Recognition of a DUF3892 domain-containing protein by a minibinder

The target was a DUF3892 domain-containing protein from Acidobacteriota, possibly a single domain of it: MVKRTSHGEDRHADAGRPTSEAASDKATANEIYQDIESGYYIFIGSRGRTHVFTSDGQHHTSFRTTRANRESRVSEGKWERIGHDEMPDELK

The starting design was a minibinder of 65 residues: DIQDLIGEFYYQYDLAHASPKERKSLLDALAKATGSSYRPSSDNVSEEEFKREGEKLVAKAKALQ

The two are predicted to dock like this:
Amino acid sequence: MVKRTSHGEDRHADAGRPTSEAASDKATANEIYQDIESGYYIFIGSRGRTHVFTSDGQHHTSFRTTRANRESRVSEGKWERIGHDEMPDELK
Amino acid sequence: DIQDLIGEFYYQYDLAHASPKERKSLLDALAKATGSSYRPSSDNVSEEEFKREGEKLVAKAKALQ
Repeated sequence: MVKRTSHGEDRHADAGRPTSEAASDKATANEIYQDIESGYYIFIGSRGRTHVFTSDGQHHTSFRTTRANRESRVSEGKWERIGHDEMPDELK
Repeated sequence: DIQDLIGEFYYQYDLAHASPKERKSLLDALAKATGSSYRPSSDNVSEEEFKREGEKLVAKAKALQ
């Protein structure tokens, strides 16, 4: 079970979004970012699954990214790669 | 790459960081990649137009996959 924001609930109702894997992908992700402008945390699962969580642990949205997307966001300073120990306790 | 454009659309859609000009740029790229005749109404695309027209273009892009 994962807590979702109201935005996350709306996205979970969308069958085209990979939201069901949010909890498991967060728990197992090795590729983790912080989105600099929003402050939200980004967890990467298989096949480009990309899950966005608030700092207090709520699921905000999910979508798919390509490696080119993720590399571009890092090079442009939009995303910062972080380690598991750099997350708020609510996301650990 | 069309998958790159789709990924960028969802990022800008859900996290809302794009300027009106960045919205236009992405819609232009999606329209070109999908063979759509759609053109943005101005050089400064509103959030409403971006979401409405972008969703249509992404749906077309997925149908081409």

The site on the target combined basic side chains (Arg11, Arg17, Arg73), aromatic rings (Tyr40, Phe63, Trp79) and acids (Asp35, Glu37) with polar residues such as Thr61, Thr66 and Asn69. The binder met it with its first helix and the following loop. No affinity was measured, and all structures and outcomes here are computed predictions. Each round was compared with the parent, the best design up to that point.

Round 1 introduced G7N/L15Q. The backbone of binder Gly7 had hydrogen-bonded to target Arg73, and binder Leu15 had rested against target Tyr40. When the binder carried both changes, its predicted affinity fell sharply. No reliable bound structure emerged. Crowding at position 7 and the loss of a nonpolar contact were both plausible causes.

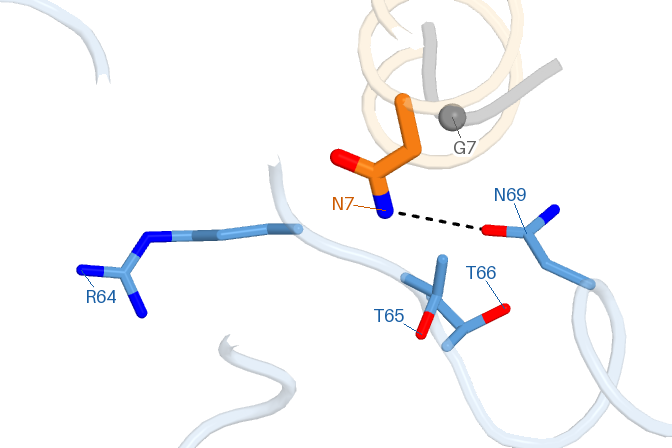
G7N beside target Arg64, Thr65, Thr66 and Asn69, with the old residue in gray, the new in orange and the target's in blue. These views use one predicted model apiece and draw its polar contacts as dashes; only those that persist from model to model count as bonds in the text.

Round 2 tried Q3S/H17Y. Binder Gln3 had grazed target Thr66 and Asn69, while binder His17 had hydrogen-bonded to target Asp35 and Glu37 and lain against the latter. The modelled interaction lost much strength against the parent. The binder could not be placed with confidence, so contacts offered no explanation.

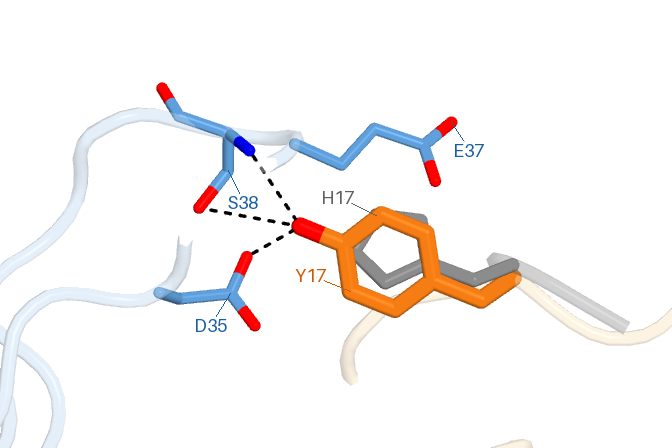
H17Y with target Asp35, Glu37 and Ser38.

Round 3 made G7N/Y13D, changing the glycine bonded to target Arg73 and a tyrosine at the fringe of target Arg11 and Arg17. The pair seemed strongly unfavorable to predicted binding, and gave no dependable complex. Its overlap with round 1 cast suspicion on the binder's new Asn7, although that change was never tested alone.

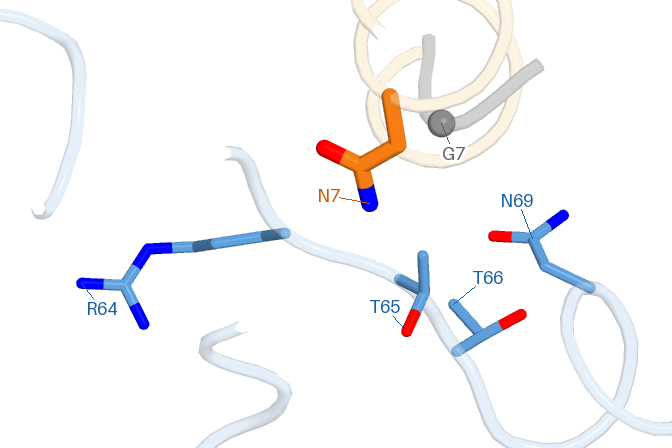
G7N with target Arg64, Thr65, Thr66 and Asn69.

Round 4 applied Y11L/Y13E. Binder Tyr11 had hydrogen-bonded to target Asp35 and leaned on target Arg73 and Trp79, while binder Tyr13 had only skimmed target Arg11 and Arg17. With these changes, predicted affinity rose, and the variant replaced the starting design as parent.

Binder Leu11 settled among target Phe63, Thr65, Asn69, Arg73 and Trp79, and binder Glu13 formed salt bridges with target Arg11 and Arg17. Binder Leu15 gained contact with target Trp79, while binder Gly7 and Glu8 lost their hydrogen bond and salt bridge, respectively, to target Arg73. A snugger nonpolar fit and better charge pairing may both have helped, but their shares could not be separated.

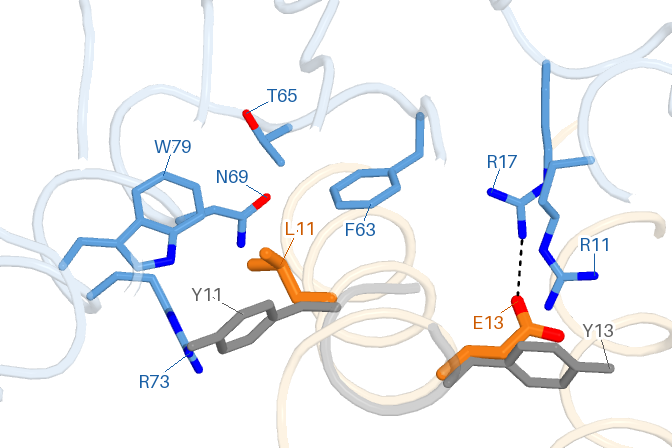
Y11L/Y13E with target Arg11, Arg17, Phe63, Arg73 and Trp79.

Round 5 tested D14G/A16M. Binder Asp14 had formed salt bridges with target Arg11 and Arg17, hydrogen-bonded to target Thr61 and lain against target His7. Binder Ala16 had scarcely reached target Arg73. The computed interaction was far weaker than the parent's. Binder Gly14 kept only glancing contacts, and Met16 found no stable partner. Binder Glu8 regained target Arg73, but binder Glu55 came near the like charge of the target's own Asp14. Removing a well-paired carboxylate was the likeliest cost.

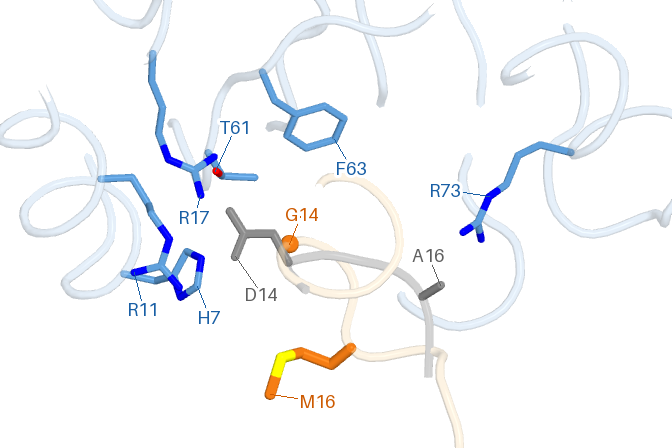
D14G/A16M with target His7, Arg11, Arg17, Thr61 and Arg73.

Round 6 introduced D4H/D14W. Binder Asp4 had hydrogen-bonded to target Thr66 and made a backbone hydrogen bond with target Asn69, while binder Asp14 had held target Arg11 and Arg17. The combination appeared highly unfavorable to modelled binding, and no trustworthy arrangement was found. A bulky, neutral indole probably could not stand in for an acid between arginines, though either change may have contributed.

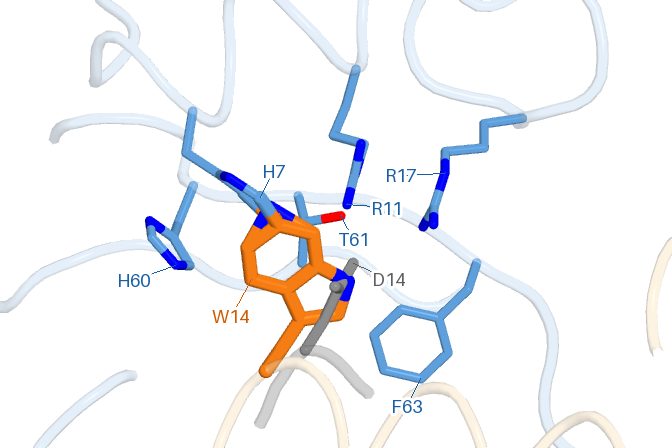
D14W with target His7, Arg11, Arg17 and Thr61.

Round 7 made the single change E8L, at a glutamate that only brushed target Asn69. With leucine there, predicted affinity dropped steeply. Binder Leu8 made little contact, binder Gly7 gained a backbone hydrogen bond to target Thr65, and binder Leu11 lost its packing against target Thr65 and Asn69. A peripheral residue may thus have influenced how the helix sat, and its negative charge may have suited this arginine-rich site.

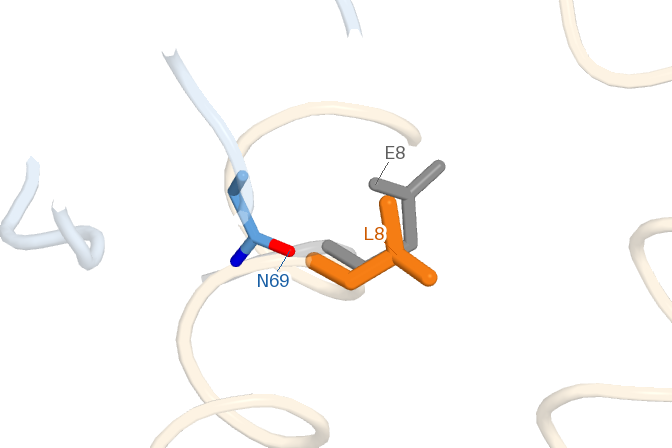
E8L with target Asn69.

Round 8 tried D4H/L11V, changing the aspartate bonded to target Thr66 and Asn69 and the leucine lodged beside target Phe63 and Trp79. The modelled interaction lost considerable strength. Binder His4 traded target Thr66 for packing against target Ala68 and Asn69 and a further hydrogen bond to the latter. Binder Val11 reached only target Phe63 and Arg73, suggesting that valine was too short to fill the space.

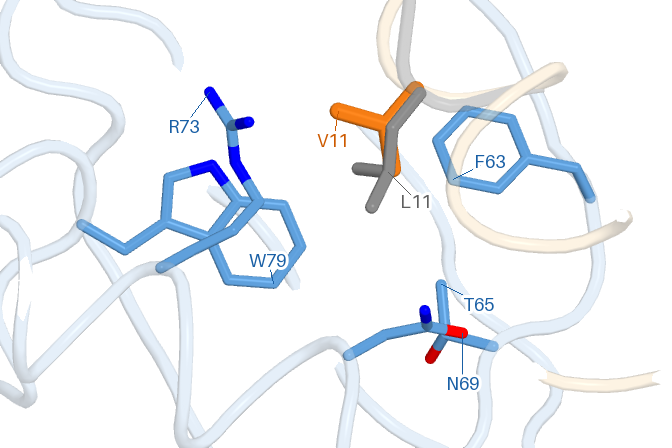
L11V with target Phe63, Thr65, Asn69, Arg73 and Trp79.

Round 9 applied D4L/Y10L to the same aspartate and to binder Tyr10, which had lain against target Arg17 and Phe63. Together they seemed very unfavorable to predicted binding. Binder Leu4 met target Ala68 and Asn69 and kept the backbone bond, but lost the bond to target Thr66. Binder Leu10 retained only target Phe63. The new nonpolar contacts apparently did not repay these losses.

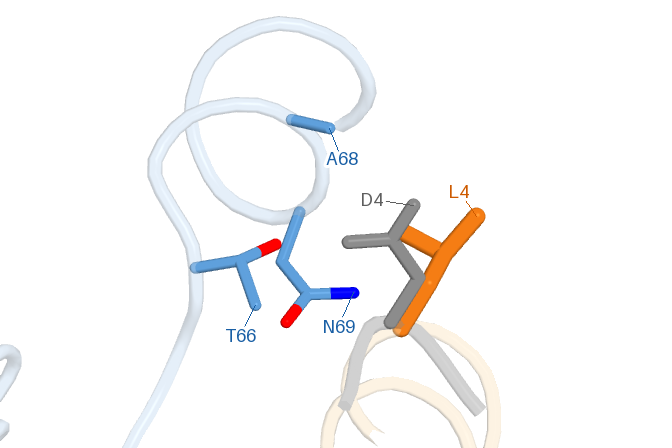
D4L with target Thr66, Ala68 and Asn69.

Round 10 tested G7P alone, where the glycine had lightly touched target Arg64 and Asn69. Once the binder carried proline, its expected affinity fell greatly, and its position on the target became uncertain. Proline lacks the amide hydrogen that a helix uses and adds bulk, so distortion or crowding was a reasonable inference.

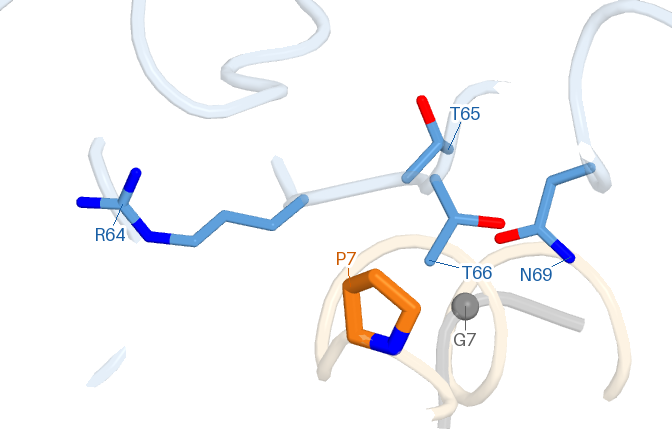
G7P laid onto the parent's pose, with target Arg64, Thr65, Thr66 and Asn69.

Round 11 made H17D in the binder's loop, where the histidine had hydrogen-bonded to target Glu37. The predicted interaction gained strength, and this variant became the parent. Binder Asp17 formed a salt bridge with target Arg73, while also lying near the like charge of target Asp35. The gain belonged to this one change, presumably because the attraction outweighed the repulsion.

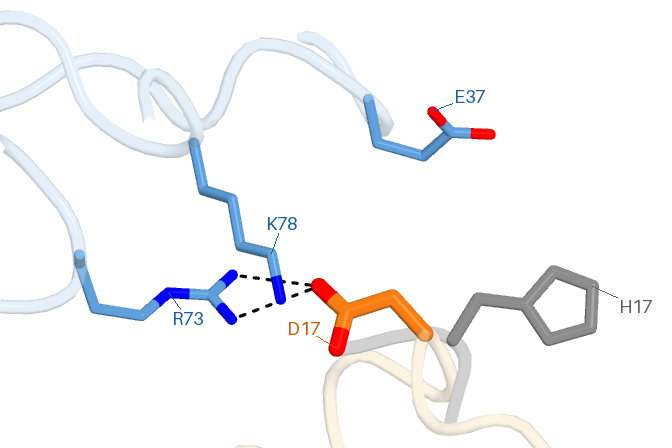
H17D with target Glu37, Arg73 and Lys78.

Round 12 introduced Y10K/L15Y. Binder Tyr10 had contacted target Arg17 and Phe63, and binder Leu15 had contacted target Asp35 and Trp79. The pair appeared strongly unfavorable to computed binding. Binder Lys10 kept target Phe63 but put a positive charge beside target Arg17, and binder Tyr15 turned to target Val52 and Phe63. Binder Leu11 and Asp14 both lost some packing. Repulsion and an oversized ring may each have unsettled the helix.

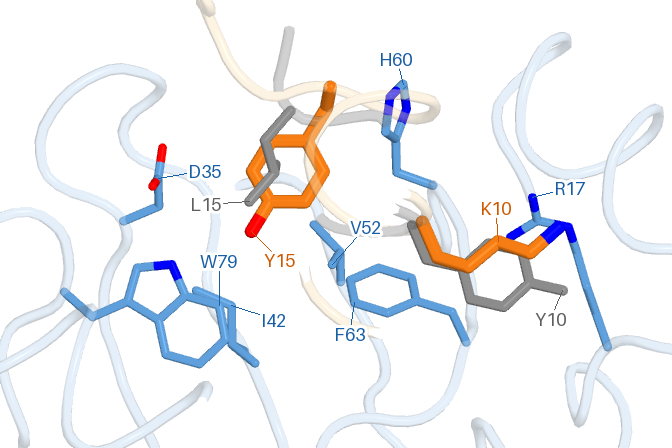
Y10K/L15Y with target Arg17, Asp35, Val52, Phe63 and Trp79.

Round 13 tried L11Y/D17H, restoring two starting residues. Binder Leu11 had occupied the hollow by target Phe63, and binder Asp17 had paired with target Arg73. With both restored, predicted affinity fell far below the parent's. Binder Tyr11 lay against target Arg73, Lys78 and Trp79, and binder His17 returned to target Glu37. Binder Gly7 and Glu8 recovered their bonds to target Arg73, which apparently could not offset the lost packing and loop salt bridge.

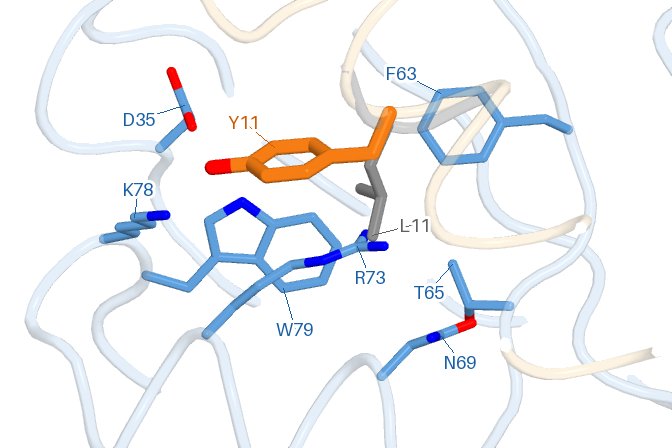
L11Y with target Phe63, Arg73, Lys78 and Trp79.

Round 14 applied L11Y/K62A to that same leucine and to a lysine in the binder's third helix that had grazed target Gly16. The modelled interaction weakened greatly. Binder Tyr11 kept only target Arg73 and Trp79, and binder Ala62 had no lasting contact. Binder Leu15 exchanged target Asp35 for Val52, and target Arg73 paired with binder Glu8 instead of Asp17. Together with round 13, this suggested that tyrosine fitted the hollow poorly, though both rounds included a second change.

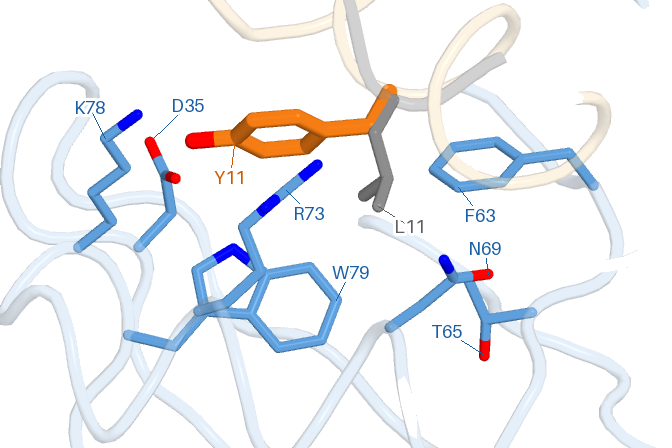
L11Y with target Asp35, Phe63, Thr65, Asn69, Arg73 and Trp79.

Round 15 tested E13L/L15K. Binder Glu13 had formed a salt bridge with target Arg17, and binder Leu15 had rested on target Asp35 and Trp79. The changes seemed highly unfavorable to predicted binding. Binder Leu13 hardly reached target Arg17, while binder Lys15 paired with target Asp35 but left Trp79. Binder Asp14 shifted its packing from target His7 to Phe63. The new salt bridge probably could not replace both the old one and the contact with tryptophan.

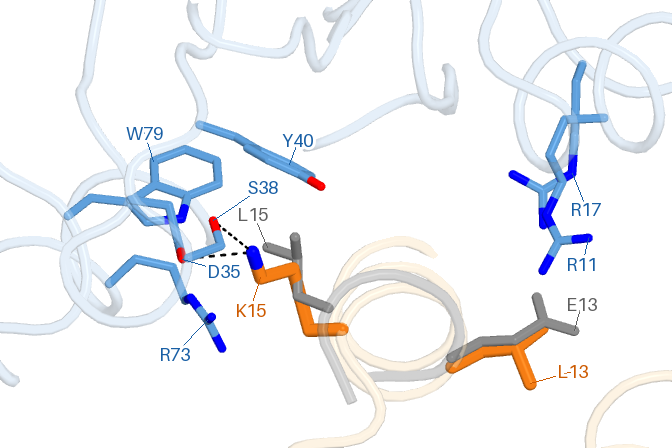
E13L/L15K with target Arg11, Arg17, Asp35 and Trp79.

Round 16 made D4I/D14L, replacing the aspartate bonded to target Thr66 and the one paired with target Arg11 and Arg17. When the binder carried both changes, its computed affinity fell sharply, and no credible complex remained. Neither hydrocarbon side chain could supply those polar bonds, which was the likely reason.

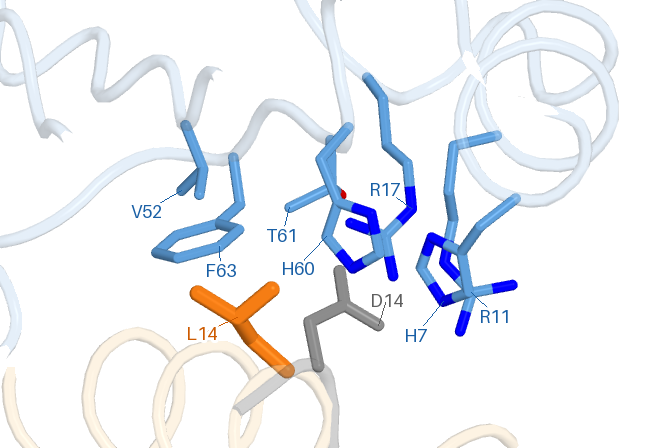
D14L laid onto the parent's pose, with target His7, Arg11, Arg17 and Thr61.

The best design was that of round 11, which carried Y11L/Y13E/H17D and was predicted to bind far better than the start, with a confidently modelled interface: DIQDLIGEFYLQEDLADASPKERKSLLDALAKATGSSYRPSSDNVSEEEFKREGEKLVAKAKALQ

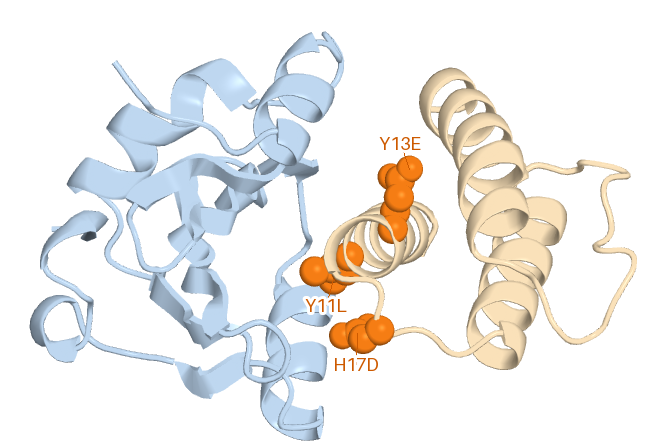
The whole final complex, with the target in pale blue, the binder in pale orange and the side chains changed by Y11L/Y13E/H17D as orange spheres.

The predictions favored a binder with a compact nonpolar center flanked by acids. At the center, binder Leu11 fitted among target Phe63, Thr65, Asn69, Arg73 and Trp79, binder Leu15 adjoined target Trp79, and binder Tyr10 spanned target Arg17 and Phe63. Around them, binder Asp14 engaged target Arg11, Arg17 and Thr61, while binder Glu13, Asp17 and Asp4 met target Arg17, Arg73 and Thr66, respectively.

Single changes supported aspartate over histidine at binder position 17, glycine over proline at 7 and glutamate over leucine at 8. The remaining preferences rested on paired changes and were less certain. They argued against removing the binder's acids at 4, 13 and 14, against tyrosine or valine at 11, against lysine or leucine at 10, and against polar, charged or larger replacements for the leucine at 15.